Interviewer: What is the target, and where is it being approached?

Designer: It is a KH domain-containing protein from an archaeon, possibly just one domain of it. The site takes in two helical stretches and a neighbouring loop, with exposed hydrophobic side chains among charged ones. All structures and outcomes here are computed predictions, with no experimental confirmation.

Interviewer: The target sequence is MNSSEELQEWLKMVLSAMVSRPDEIEVEKKSDEMGVLYTVRMAKEDRGMLIGRGGINVNAVRTLLRHIGRMIDVRASLVLEMPPLKSQTDN

The starting binder, a 90-residue minibinder, is SSKELKFLRDQVKKAKESNNPFVAVKIVIASIQLLLKKFPEDKEMKKELKEIIKFLKKELKEIAKENPERKEEIDELIKELDEIEKEIDQ

The predicted pose of the binder on its target:
Amino acid sequence: MNSSEELQEWLKMVLSAMVSRPDEIEVEKKSDEMGVLYTVRMAKEDRGMLIGRGGINVNAVRTLLRHIGRMIDVRASLVLEMPPLKSQTDN
Amino acid sequence: SSKELKFLRDQVKKAKESNNPFVAVKIVIASIQLLLKKFPEDKEMKKELKEIIKFLKKELKEIAKENPERKEEIDELIKELDEIEKEIDQ
Repeated sequence: MNSSEELQEWLKMVLSAMVSRPDEIEVEKKSDEMGVLYTVRMAKEDRGMLIGRGGINVNAVRTLLRHIGRMIDVRASLVLEMPPLKSQTDN
Repeated sequence: SSKELKFLRDQVKKAKESNNPFVAVKIVIASIQLLLKKFPEDKEMKKELKEIIKFLKKELKEIAKENPERKEEIDELIKELDEIEKEIDQ
């Protein structure tokens, strides 16, 4: 597992422990010559727990991600996206 | 770099095996401690980490008010955060 995948797993674990629907956490990464962008999606109701405290939890995670990336030589950025509509995967 | 990656991997593995509801806070604490060790003279990072610690303590105190049954566990986490904050202030 490379550094960007290790960081992805760390990010997913931290977020999953903070939300009510951890099975709906999705972390996608896109890499280029400038760095790695981590895109995070979560259940709509979890916005109140993570973002509803003024969005400060997301900013804390974003800050930690950036510095842990520096430590392992990955230029990391985080964006939080709302889910598009809903997952069509039931059962 | 290799040692740091192994440390992060081991922390995530231990957290996945635990059913502790505060696993995220413990991972954050471990990450902050590792960063302070790796970049001990980075004043701007220390300032940012101190703000994260203040935020986490504030949120944990509110959770303790809402969940008195968990107050002792929450107070232990706040104590760990207080100790780290004092180290940053030195």

What does the variant E4L+V12I+L35K+F55W do?

Designer: Binder Glu4 rests against target Met71, and binder Val12 against target Glu9, Trp10 and Met13. Binder Leu35 meets target His67, Ile68 and Met71, and binder Phe55 meets target Ile56 and Asn57. The combination is predicted to be severely damaging, with no reliable placement of the binder. Putting a charged lysine into a largely hydrophobic patch may be costly, but no mutation is isolated.

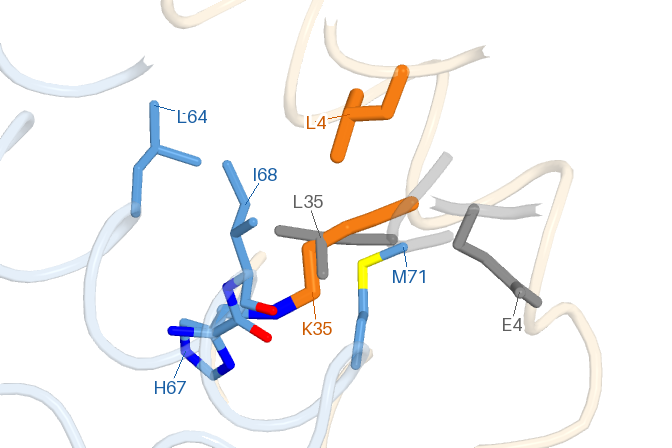
L35K and E4L near target Leu64, His67, Ile68 and Met71, with old side chains gray, new ones orange and target residues blue. The close-ups each come from a single predicted structure, whose polar contacts are dashed; the text goes by what most predictions agree on, which may be fewer bonds.

Interviewer: What about L5Q+V12I+I27M+E48F?

Designer: Besides Val12, this changes binder Leu5, against target Ser3, Glu6 and Ile72, and binder Ile27, which grazes target Trp10 and Val14. Binder Glu48 touches target Thr63, forms a salt bridge with Arg66 and hydrogen-bonds to His67. The modelled interface deteriorates sharply, leaving the binding arrangement uncertain. Phenylalanine cannot make those polar bonds, which may contribute.

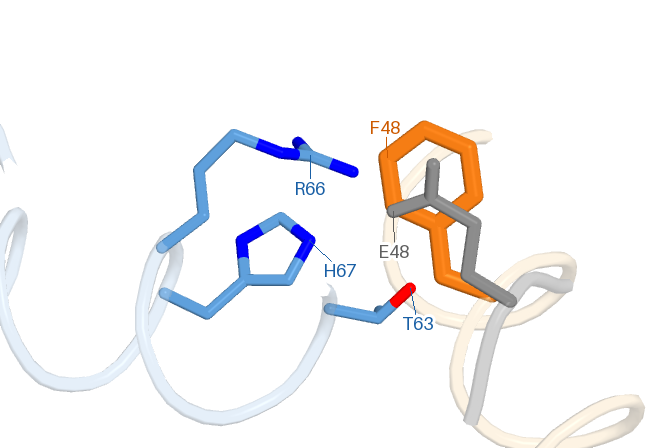
E48F overlaid on the earlier design's pose, beside target Thr63, Arg66 and His67.

Interviewer: And E59Q alone?

Designer: Binder Glu59, in the third helix, has no consistent contact with the target. The mutation is predicted to be advantageous, and this variant becomes the running best. The glutamine lies against target Gly55 in the loop. A neutral amide probably settles beside exposed backbone more easily than a carboxylate, which is costly to strip of water.

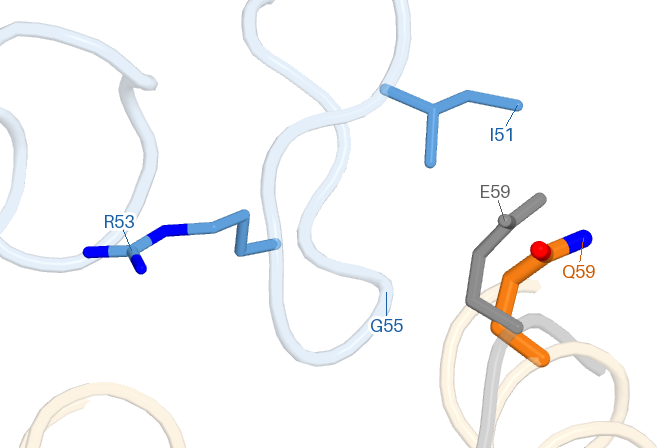
E59Q beside target Ile51, Arg53 and Gly55.

Interviewer: On that background, how does E4G+L35H+F55D+L60Q fare?

Designer: Binder Glu4 and Leu35 touch the target around Met71, binder Phe55 now meets target Ile51 and Asn57, and binder Leu60 brushes target Gly54. The set is predicted to be highly damaging, and no dependable complex emerges. Trading several hydrophobic side chains for polar ones could weaken both ends of the interface.

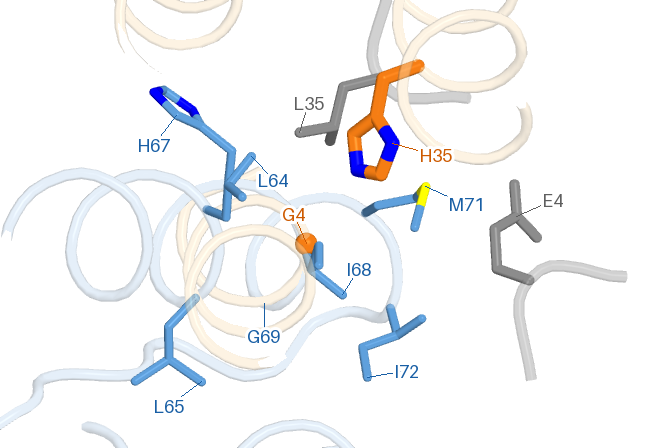
L35H and E4G overlaid on the earlier design's pose, near target Leu64, His67, Ile68 and Met71.

Interviewer: What happens with just L35E?

Designer: Binder Leu35, in the second helix, covers target His67, Ile68 and Met71. With this single mutation the modelled interface deteriorates greatly. Glutamate still reaches His67 and Met71 but loses Ile68, and binder Arg9 and Ile27 lose packing elsewhere. The likely lesson is that this patch needs a hydrocarbon partner and offers little compensation for burying an acid.

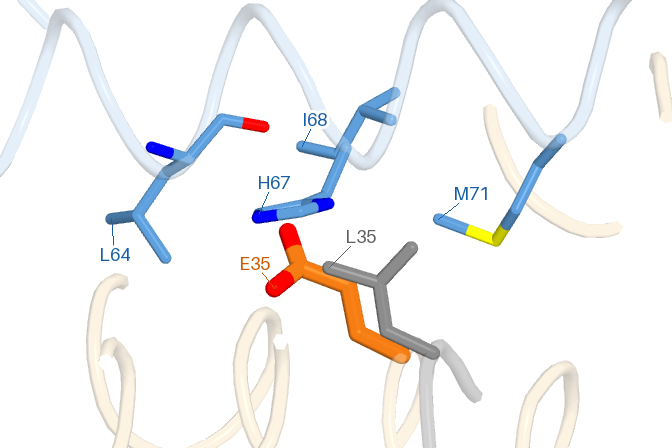
L35E among target Leu64, His67, Ile68 and Met71.

Interviewer: How about L5H+V23F+I32Y+F55H?

Designer: Binder Leu5 sits against target Ser3 and Glu6, and binder Phe55 against target Ile51 and Asn57. Binder Val23 and Ile32 only skim target Ala17 and Leu64, respectively. The predicted effect is very damaging. The binder shifts, its Phe23 meets target Ile68, and the other new residues find no lasting partner. Binder Ser31 also loses its hydrogen bond to target Trp10. Added bulk may disturb the fit between the helices.

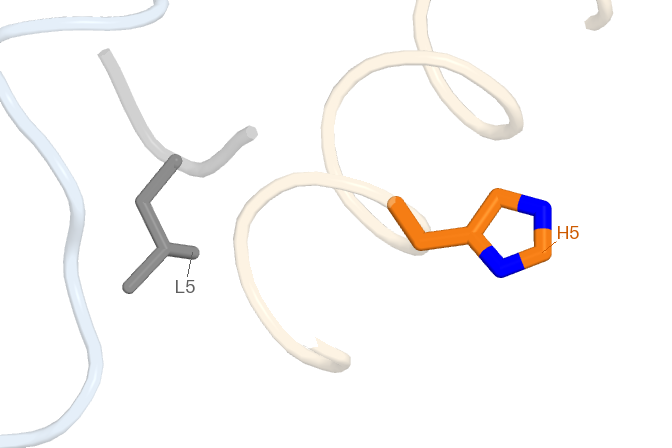
L5H with the old binder overlaid on the new pose, and no target residue near enough to draw.

Interviewer: What does V12F do by itself?

Designer: In the running best, binder Val12 in the first helix touches target Glu9. Phenylalanine is predicted to be tolerated, with essentially no change, so valine stays. The ring meets target Met13, and binder Ala24 gains target Met18, but binder Arg9, Ile27 and Leu35 each lose some packing. The gains and losses seem to cancel.

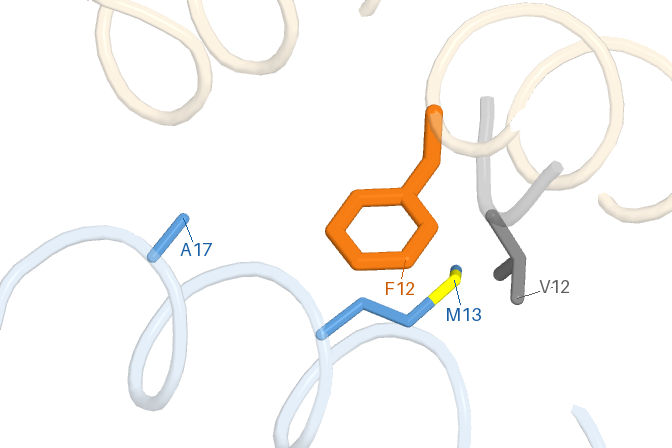
V12F near target Met13 and Ala17, with the old binder overlaid on the new pose.

Interviewer: And V25W?

Designer: Binder Val25, in the second helix, nestles against Ile56 in the target's loop. Here the modelled interface deteriorates clearly. Tryptophan only grazes target Ala17, while binder Ile27 loses target Trp10 and binder Leu35 loses target Met71. The ring is probably too large for the space valine fills.

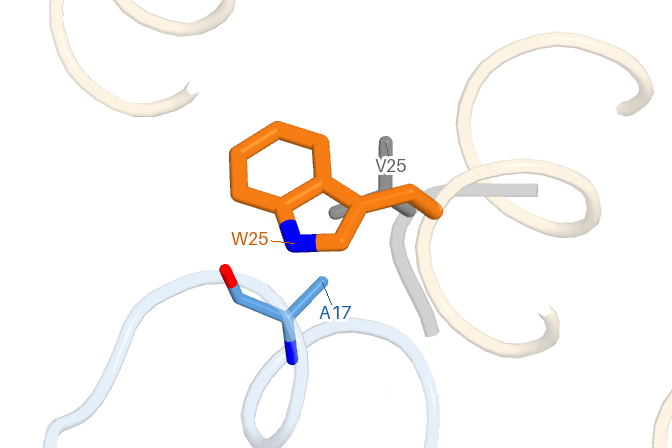
V25W near target Ala17, with the old binder overlaid on the new pose.

Interviewer: What about M45Y?

Designer: Binder Met45, in the third helix, leans on target His67. The mutation is predicted to be tolerated, leaving things about level, and is not kept. Tyrosine also lies against His67, so either side chain apparently can cover that ring. Farther away, binder Arg9 swaps its salt bridge to target Glu6 for contact with target Glu9, for no evident reason.

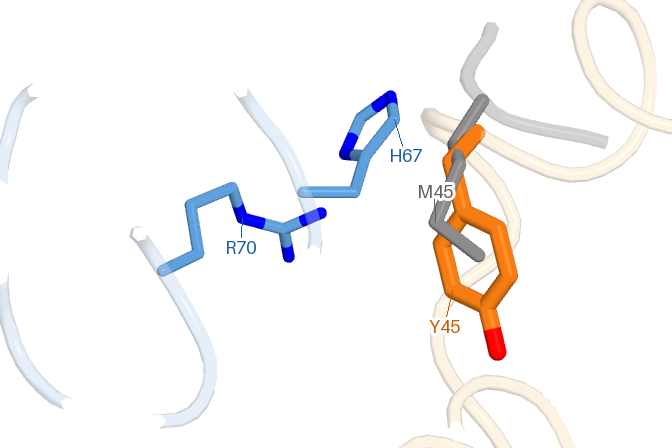
M45Y beside target His67 and Arg70.

Interviewer: Suppose it comes within V28K+K38Q+M45Y+E48N?

Designer: Binder Val28 touches target Leu64, and binder Lys38 touches target Met71. Binder Met45 and Glu48 share target His67, with Glu48 also holding Thr63 and Arg66. This variant is predicted to be heavily damaging, and its position on the target is unresolved. Since M45Y alone is tolerated, suspicion falls on the others or their combination, particularly a lysine facing Leu64.

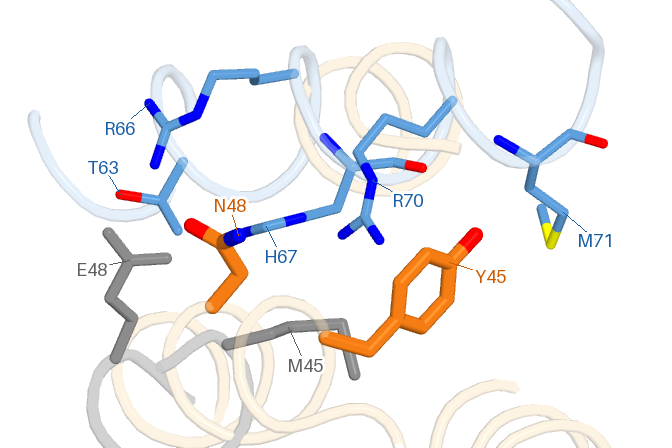
E48N and M45Y overlaid on the earlier design's pose, near target Thr63, Arg66, His67 and Arg70.

Interviewer: How does I52W turn out?

Designer: Binder Ile52, in the third helix, fits against target Ala60, Thr63 and Leu64. The modelled interface deteriorates by a wide margin. Tryptophan keeps Ala60 and Leu64 and reaches target Val14, Met18 and Val61. However, binder Val28 loses target Leu64, binder Ile27 loses target Trp10, and binder Lys38 loses target Met71. The ring seems to wedge in at its neighbours' expense, so touching more need not mean fitting better.

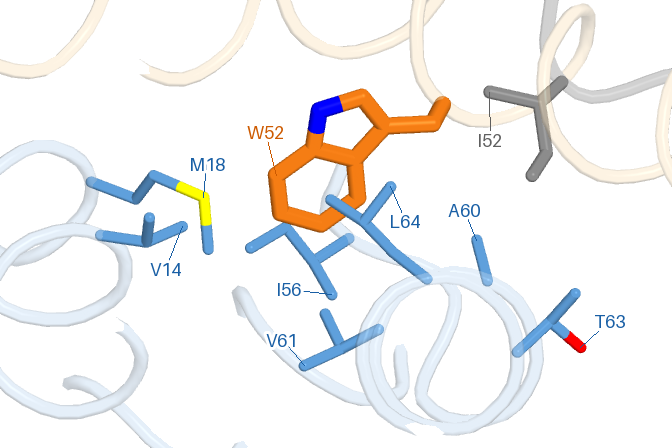
I52W among target Val14, Met18, Ala60, Val61, Thr63 and Leu64.

Interviewer: What of I27L+K38M+E48Q+E51Q?

Designer: Binder Ile27 lies against target Trp10, Met13 and Val14, and binder Lys38 against target Met71. Binder Glu48 engages target Thr63, Arg66 and His67, while binder Glu51 has no regular partner. The modelled interface improves, making this the running best, with E59Q retained.

The partners stay the same, but binder Gln48 hydrogen-bonds to both Arg66 and His67, giving up the salt bridge. Methionine may suit target Met71 better than lysine does, and leucine may fit more comfortably beside target Trp10. These similar-sized replacements arrive together, so none earns individual credit.

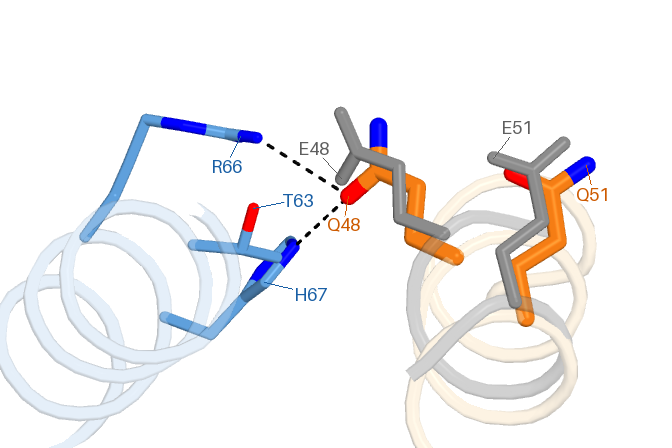
E48Q and E51Q near target Thr63, Arg66 and His67.

Interviewer: From there, what does R9K+V12F+V25A+L36A do?

Designer: Binder Arg9 forms a salt bridge with target Glu6, and binder Val12 touches target Glu9 and Trp10. Binder Val25 meets target Gly54 and Ile56, while binder Leu36 has no stable target contact. The set is predicted to be strongly damaging. The binder moves, with its Lys9 hydrogen-bonding to target Asn2 and its Phe12 spreading across the target's first helix. Binder Ala25 merely brushes target Ala17, and binder Phe55 and Leu56 lose loop contacts. The gains at one end apparently cannot repay a loosened hold on the loop.

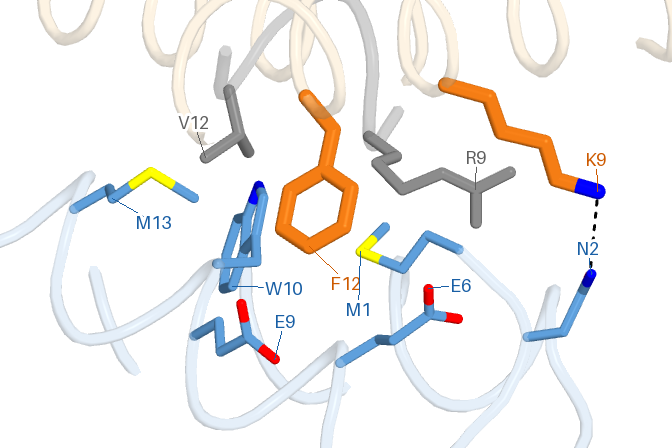
V12F and R9K near target Met1, Asn2, Glu6, Glu9, Trp10 and Met13.

Interviewer: And A15Y+L35Y+F39V+L56M?

Designer: Binder Ala15 touches target Met13, and binder Leu35 touches target His67 and Ile68. Binder Phe39 covers target Arg70 and Met71, and binder Leu56 meets target Gly55 and Ile56. The modelled interface deteriorates drastically as the binder slides. Its Tyr15 keeps Met13, but Tyr35 moves to target Thr63, Leu64 and His67, Val39 hardly reaches His67, and Met56 turns to target Ala17. Redistributing bulk probably spoils the match between the surfaces.

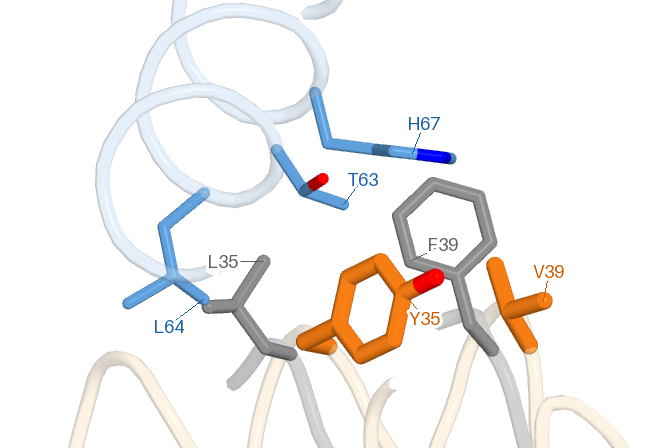
L35Y and F39V near target Thr63, Leu64 and His67, with the old binder overlaid on the new pose.

Interviewer: What about A15E+V28E+D42Q+L56A?

Designer: Binder Ala15 and Val28 face target Met13 and Leu64, respectively. Binder Asp42 makes a salt bridge with target Arg70, and binder Leu56 rests on the target's loop. These mutations are predicted to be extremely damaging, with no trustworthy docking arrangement. Acids facing hydrophobic residues are plausible causes, as are the removed charge pair and shortened leucine.

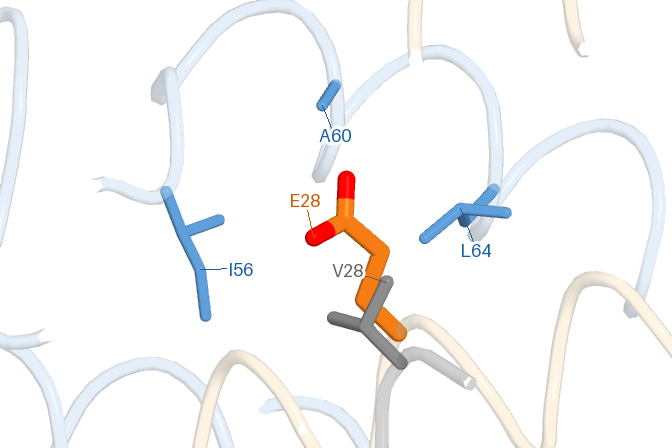
V28E overlaid on the earlier design's pose, near target Ile56, Ala60 and Leu64.

Interviewer: How does R9E+A15G+K16M+P21V fare?

Designer: Binder Arg9 and Lys16 form salt bridges with target Glu6 and Glu9, respectively. Binder Ala15 and Lys16 touch target Met13, and binder Pro21 skims target Arg53 and Gly54. The modelled interface deteriorates severely. The binder adopts a different position, where none of the new residues holds a contact. Losing both positive charges, and adding an acid opposite an acid, may unseat its first helix.

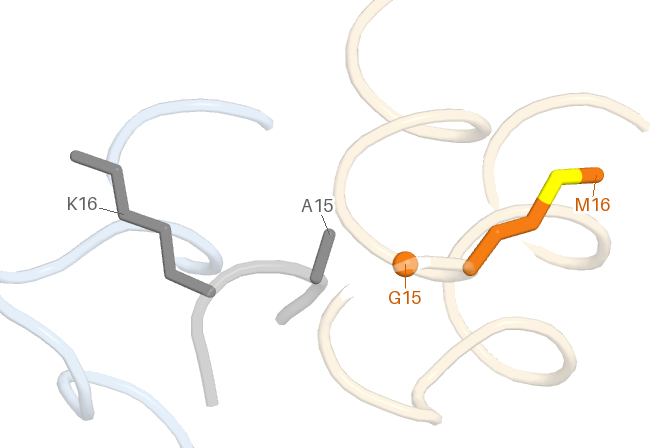
K16M and A15G with the old binder overlaid on the new pose, and no target residue near enough to draw.

Interviewer: And L5Y+K16W+V28M+F55Q?

Designer: Binder Leu5 meets target Ser3, Glu6 and Ile72, and binder Lys16 meets target Glu9 and Met13. Binder Val28 touches target Leu64, and binder Phe55 touches target Ile51 and Asn57. The prediction is again very damaging. Tyr5, Trp16 and Met28 keep their hydrophobic target partners, but Gln55 only grazes target Ile56. Both salt bridges from the binder's first helix disappear, and binder Val25 and Leu56 lose some loop contact. Those losses together may explain the decline.

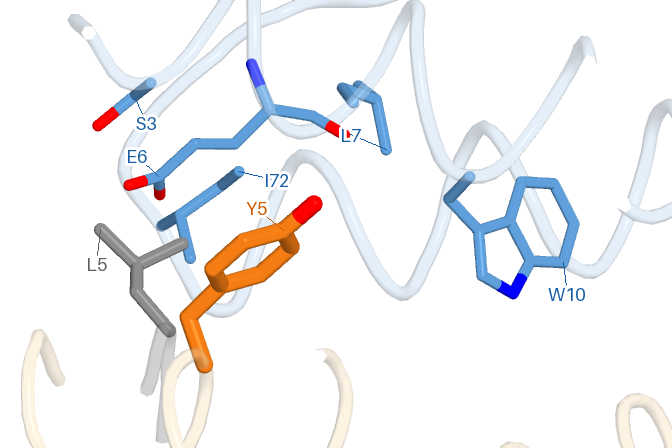
L5Y near target Ser3, Glu6, Leu7, Trp10 and Ile72.

Interviewer: Which design comes out best overall?

Designer: The one carrying I27L+K38M+E48Q+E51Q+E59Q. It is predicted to be far better than the start, with a confidently modelled interface.

Its sequence is SSKELKFLRDQVKKAKESNNPFVAVKLVIASIQLLLKMFPEDKEMKKQLKQIIKFLKKQLKEIAKENPERKEEIDELIKELDEIEKEIDQ

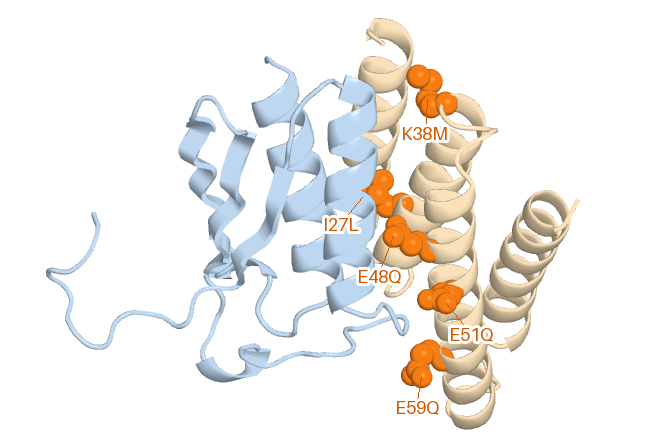
The whole final complex, with the target pale blue, the binder pale orange and side chains that differ from the start as orange spheres.

Interviewer: So what does this target want from a binder?

Designer: The predictions favor a hydrophobic centre of moderately sized side chains. That means binder Leu35 against target His67 and Ile68, Ile52 and Val28 against target Leu64, and Leu27 against target Trp10. Binder Met38 and Phe39 cover target Met71, while binder Val25, Phe55 and Leu56 hold the loop.

Around that centre, they favor neutral glutamine at binder position 59 beside the loop. The best design also has binder Gln48 hydrogen-bonding to target Arg66 and His67, and keeps binder Arg9, Lys16 and Asp42 opposite target Glu6, Glu9 and Arg70, though these roles are not isolated.

Aromatic rings are tolerated at binder positions 12 and 45, without predicted gain. The clearest things to avoid are an acid at 35 and tryptophan at 25 or 52. Combined mutations also caution against placing charges opposite target Leu64 or stripping hydrophobic cover from the loop.